# Antibody Fv mutations against an Actinocatenispora YCII-related domain-containing protein

Target sequence: MYILLLDYLKPLSEIDALLPAHRDYLDRYYGDGTFVLSGRQVPRTGGAILARHVDRATIDRIVTEDPFARAGVARYRVVEVEPTRTAAGAGSVFG

Starting Fv (heavy chain H: and light chain L:, each numbered sequentially): VH: QVQLVQSGAEVKKPGASVKVSCKASGYTFTKYAINWVRQAPGQGLEWIGVIGTKTEFKWLDQKFKDRVTITVDKSTSTAYMELSSLRSEDTAVYYCARAKSPGRAMDYWGQGTLVTVSS VL: EIVLTQSPATLSLSPGERATLSCRASESIDEDWGNDLNWFQQKPGQPPKLLIHATDKLASGVPSRFSGSGSGTDFTLTISSLEPEDFAVYFCQQSSGFSGTFGGGTKVEIK

All structures and outcomes here come from computational prediction, and none is measured in an assay.

## Design 1: H:Thr55Asn

H:Thr55, in CDR-H2, hydrogen-bonds to the backbone of target Asp32 and Gly33 and packs against target Gly33, Thr34 and His53. The mutation to Asn is flagged for a large predicted loss of affinity, so the starting Fv remains the parent sequence. No reliable binding mode emerges. The longer amide may fail to reproduce threonine's combination of hydrogen bonding and close packing.

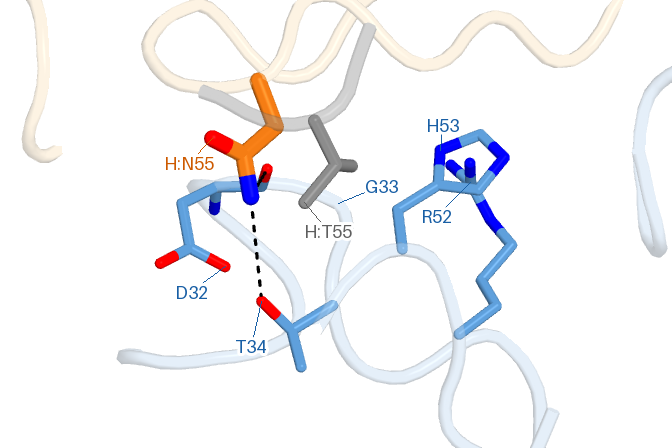
H:Thr55Asn near target Asp32, Gly33, Thr34 and His53, with the old side chain gray, the new one orange and target residues blue. Here and below, any dashes link polar atoms that lie close in one sampled model; the text counts only contacts that most of the models share.

## Design 2: H:Gly52Thr

H:Gly52, also in CDR-H2, grazes target Gly31, Asp32 and Gly33. With Thr here, the modelled interface is far worse than that of the parent sequence. The complex cannot be placed with confidence, perhaps because this close approach leaves no room for a side chain.

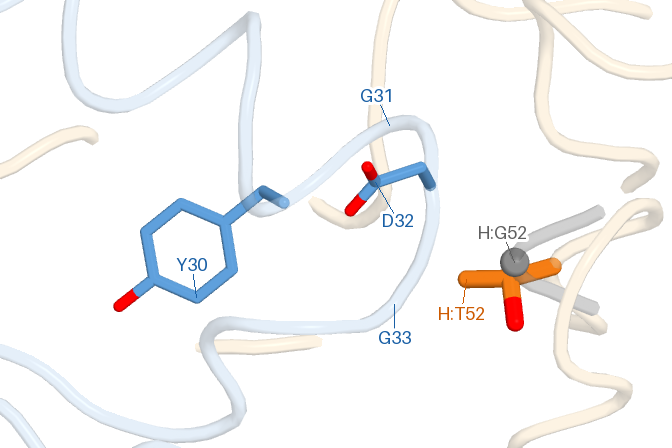
H:Gly52Thr near target Tyr30, Gly31, Asp32 and Gly33.

## Design 3: H:Gly52Arg

The same glycine, lying lightly against target Gly31 to Gly33, becomes a long, positively charged residue. If the Fv acquires this mutation, the complex is expected to be much less stable. Its arrangement is again uncertain. Arginine could in principle pair with target Asp32, but its bulk probably outweighs any attraction.

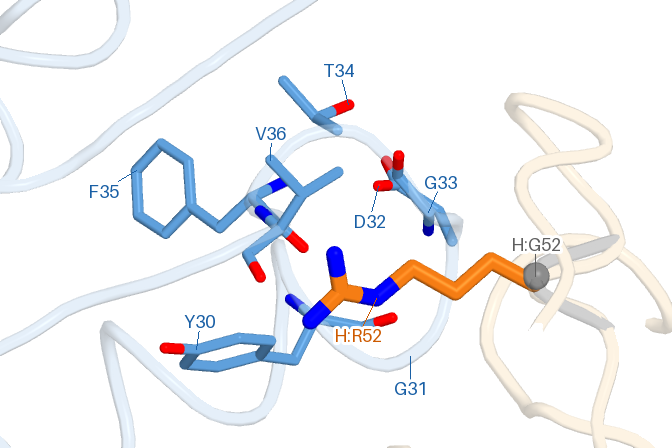
H:Gly52Arg, overlaid on the parent pose, near target Tyr30 to Val36.

## Design 4: H:Ser101Thr

H:Ser101, in CDR-H3, hydrogen-bonds to Asp27 and packs against Asp27 and Tyr30 on a target helix. Threonine gives poorer predicted binding, and the parent sequence stands. No dependable pose is obtained. Since the hydroxyl is retained, the added methyl branch is the likely problem, crowding the helix face.

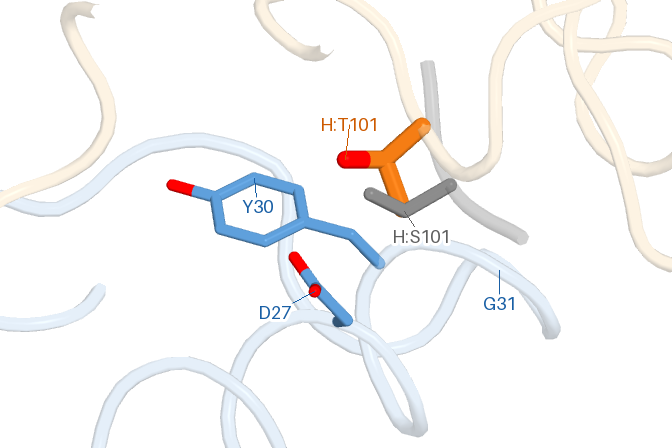
H:Ser101Thr near target Asp27, Tyr30 and Gly31.

## Design 5: H:Tyr32Leu

H:Tyr32, in CDR-H1, makes only a glancing contact with target Gly31. Leucine is flagged for a predicted gain in affinity, and this design becomes the parent sequence. H:Leu32 touches target Gly31 just as lightly, while H:Lys31 now lies near target Arg28, a normally unfavorable pairing of like charges. These contacts do not explain the gain.

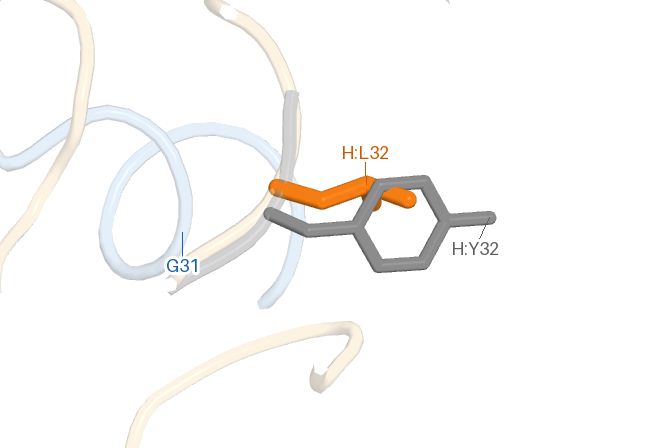
H:Tyr32Leu beside target Gly31.

## Design 6: H:Thr55Ala

In the new parent sequence, H:Thr55 hydrogen-bonds to the backbone of target Asp32 and Gly33 and rests on target Gly33, Thr34 and His53. The computed interface with Ala is worse than the parent's, and the mutation is dropped. Alanine keeps the main-chain bond to target Asp32 and the packing on Gly33, and its backbone bonds to target His53. It loses the hydrogen bond to target Gly33 and the packing on Thr34 and His53, which probably accounts for the decline.

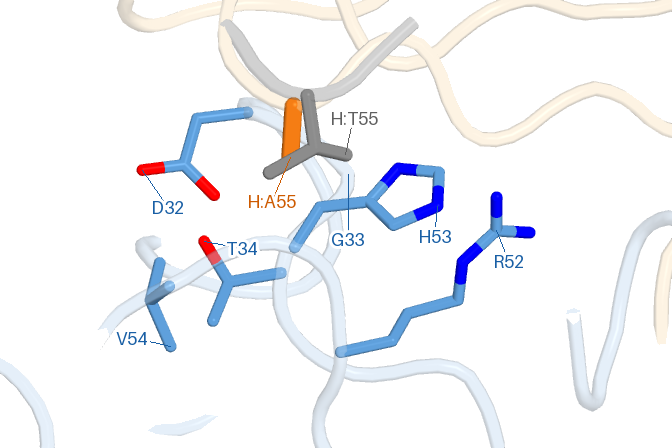
H:Thr55Ala near target Asp32, Gly33, Thr34 and His53.

## Design 7: H:Ala99Ser

H:Ala99, at the start of CDR-H3, has no persistent contact with the target. With Ser in its place, the complex is predicted to be about as stable as before, and the parent sequence is kept. Serine makes no steady contact either, so its hydroxyl appears to have nothing to offer the interface.

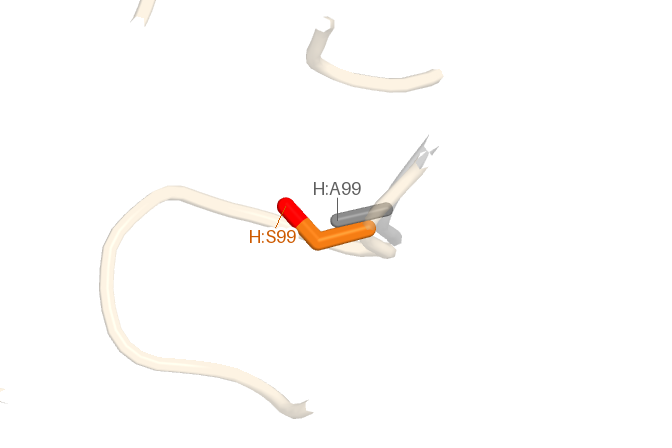
H:Ala99Ser, with no target residue close enough to be drawn.

## Design 8: H:Ser101Ala

This mutation removes the hydroxyl from H:Ser101, which hydrogen-bonds to target Asp27 and packs on target Asp27 and Tyr30. The result is improved predicted binding, and the parent sequence now carries H:Tyr32Leu + H:Ser101Ala. Alanine retains both packing contacts without the hydrogen bond, while H:Trp59 loses its contact with target Val93. A compact fit apparently matters more here than the polar bond, which may barely repay the cost of stripping water from the hydroxyl.

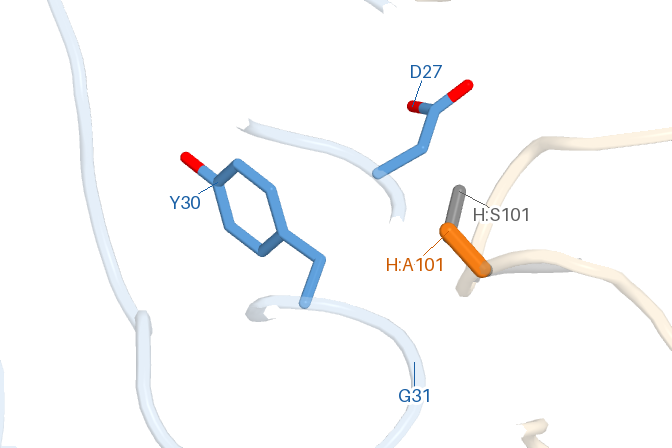
H:Ser101Ala near target Asp27, Tyr30 and Gly31.

## Design 9: H:Ala101Lys

H:Ala101, resting on target Asp27 and Tyr30, is exchanged for lysine. The prediction flags a large loss of affinity, and alanine stays. No convincing binding mode is found. Although target Asp24 and Asp27 offer negative charge, the Fv already engages them through H:Lys100 and H:Arg104, and this position seems too tight for a long side chain.

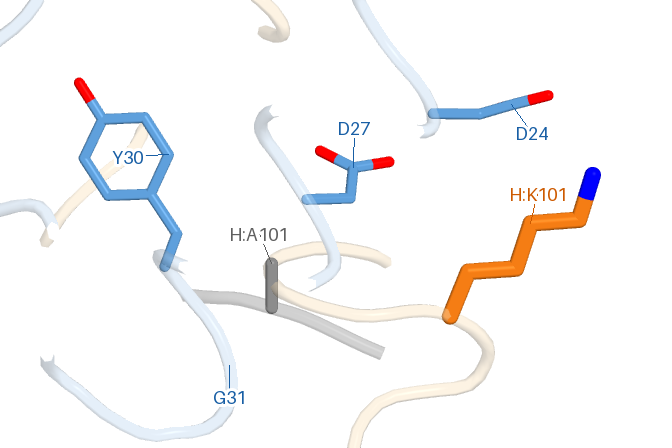
H:Ala101Lys, overlaid on the parent pose, near target Asp24, Asp27, Tyr30 and Gly31.

## Design 10: H:Thr53His

H:Thr53, in CDR-H2, only brushes target Gly31 and Asp32. With His, the modelled interface falls far below that of the parent sequence. The pose is unresolved, so the cause is uncertain, but the imidazole ring may disturb a loop whose next two residues bond to the target backbone.

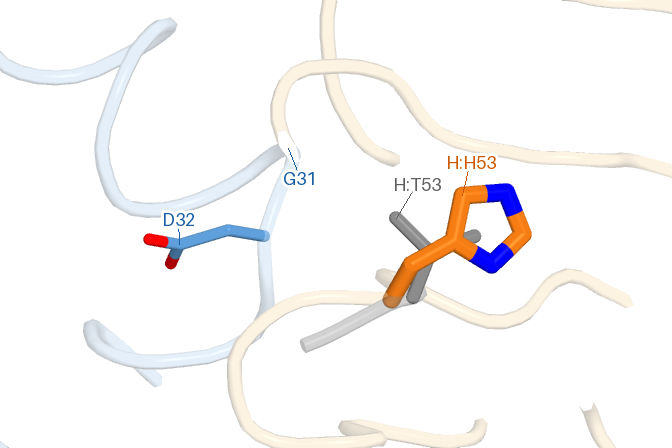
H:Thr53His, overlaid on the parent pose, near target Gly31 and Asp32.

## Design 11: H:Thr55Ser

Serine removes one methyl group from H:Thr55, which bonds to the backbone of target Asp32 and Gly33 and packs on target Gly33, Thr34 and His53. Should the Fv take this mutation, a much less stable complex is expected. No trustworthy pose results. A hydroxyl alone appears insufficient, and the methyl may both supply packing and orient it. Why serine costs more than alanine did in the earlier parent is unclear.

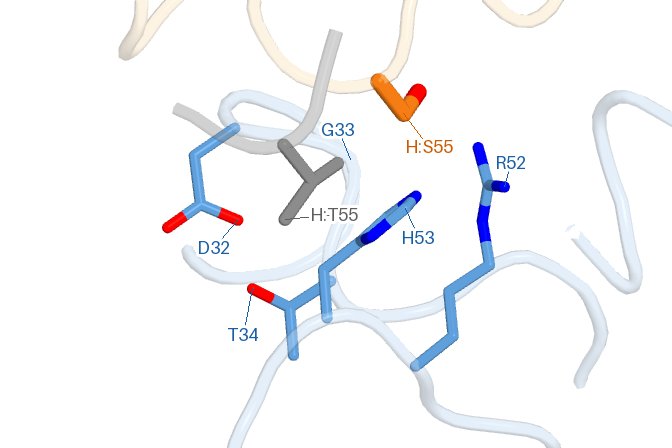
H:Thr55Ser near target Asp32, Gly33, Thr34 and His53.

## Design 12: H:Pro102Thr

H:Pro102, in CDR-H3, packs against target Tyr30. Threonine leads to much poorer predicted binding and is not adopted. The new residue packs on target Asp24 instead. H:Ala101 loses its packing on target Asp27, H:Thr55 its packing on target Thr34, and L:Asp32 its salt bridge to target Arg23. New contacts join H:Trp59 to target Val93, the H:Gly103 backbone to target Asp27, and L:Asp30 to target Arg40, but they evidently do not compensate. Proline's rigid ring probably holds the loop in register with the helix.

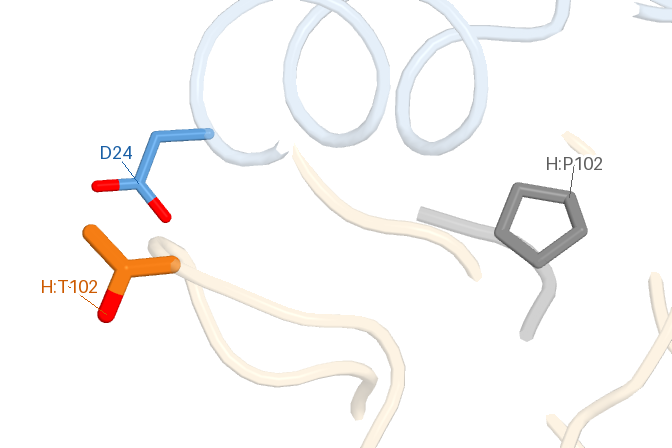
H:Pro102Thr near target Asp24, with the parent Fv overlaid on the new pose.

## Design 13: H:Gly52Leu

A hydrophobic side chain is placed at H:Gly52, which skims target Gly31, Asp32 and Gly33. This is flagged for a large predicted drop in affinity, leaving the parent sequence unchanged. The Fv shifts, and leucine only grazes target Tyr30. H:Ala33 loses both its main-chain hydrogen bond and its packing with target Gly31, and H:Lys31 moves away from target Arg28. H:Lys54, H:Arg104 and L:Asp30 gain contacts with target Asp32, Arg23 and Arg40, respectively. Together with the Thr and Arg results, this suggests that added bulk here displaces the Fv from the end of the helix.

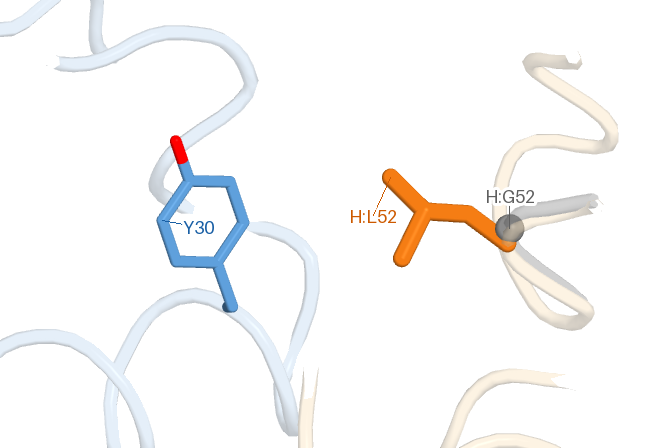
H:Gly52Leu near target Tyr30, with the parent Fv overlaid on the new pose.

## Design 14: H:Glu56Tyr

H:Glu56, in CDR-H2, has a marginal contact with target Asp32. With Tyr, the computed interface is far worse than the parent's, and glutamate is retained. No well-defined complex is obtained, and so slight an original contact does not explain the loss.

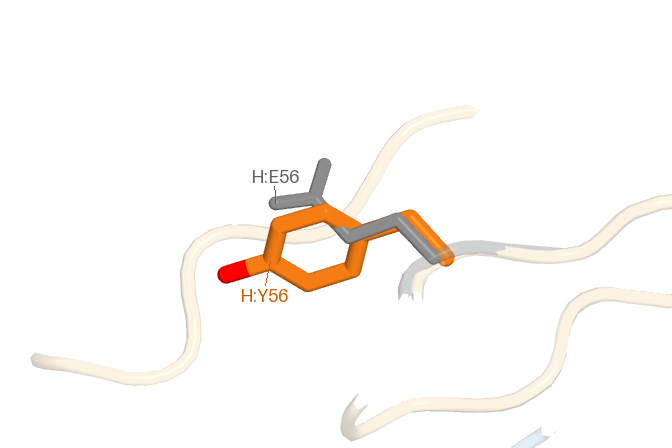
H:Glu56Tyr, with no target residue close enough to be drawn.

## Design 15: H:Leu32Glu

H:Leu32, in light contact with target Gly31, becomes negatively charged. With this mutation the complex is predicted to be much less stable, so leucine stays. Glutamate still grazes target Gly31, but neighboring H:Ala33 no longer packs against it. A carboxylate may be poorly suited to approaching a helix that already carries several aspartates.

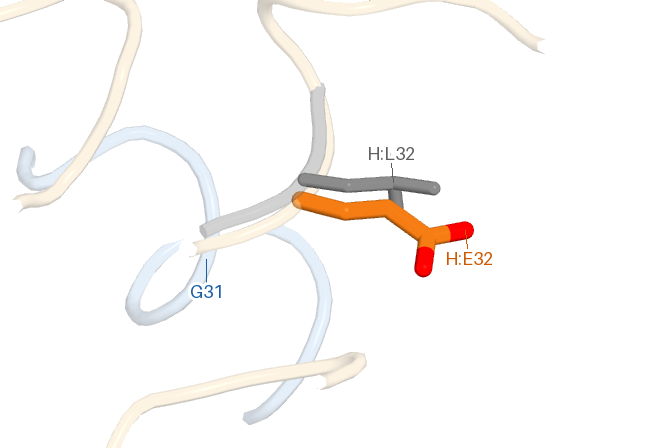
H:Leu32Glu beside target Gly31.

## Final sequence and what the predictions favor

The best design is H:Tyr32Leu + H:Ser101Ala. Its predicted binding is far better than that of the starting Fv, with moderate confidence in the modelled interface.

Final Fv: VH: QVQLVQSGAEVKKPGASVKVSCKASGYTFTKLAINWVRQAPGQGLEWIGVIGTKTEFKWLDQKFKDRVTITVDKSTSTAYMELSSLRSEDTAVYYCARAKAPGRAMDYWGQGTLVTVSS VL: EIVLTQSPATLSLSPGERATLSCRASESIDEDWGNDLNWFQQKPGQPPKLLIHATDKLASGVPSRFSGSGSGTDFTLTISSLEPEDFAVYFCQQSSGFSGTFGGGTKVEIK

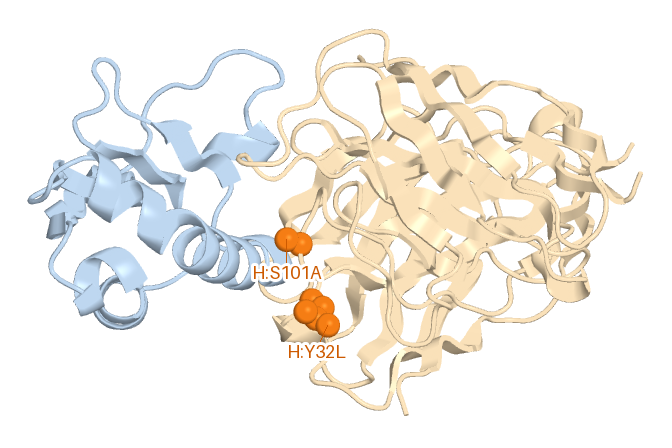
The final complex, with the target pale blue, the Fv pale orange and the side chains that differ from the start as orange spheres.

The predictions favor a close fit to the target helix spanning Asp24 to Asp32 and the loop after it. H:Ala33, H:Lys54 and H:Thr55 make main-chain hydrogen bonds with target Gly31 and Asp32. Around them, the preferred residues are glycine at H:52, threonine at H:53 and H:55, and nonpolar leucine at H:32. Against target Asp27 and Tyr30, the models prefer a small nonpolar residue at H:101 followed by proline at H:102.

Charged and aromatic residues complete the modelled interface, although no mutation tests them. H:Lys100 and H:Arg104 form salt bridges with target Asp24 and Asp27, and L:Asp32 with target Arg23. H:Phe57 covers target Gly33, Val36, Arg52, Ser92 and Val93, L:Phe98 packs on target Tyr30 and Val36, and L:Trp33 on target Arg40.

The predictions argue against added bulk at H:52, H:53 or H:101, negative charge at H:32, tyrosine at H:56, and replacing H:Thr55 or H:Pro102. Even a single methyl group added or removed can be costly on this surface, and a light contact is no sign of spare room.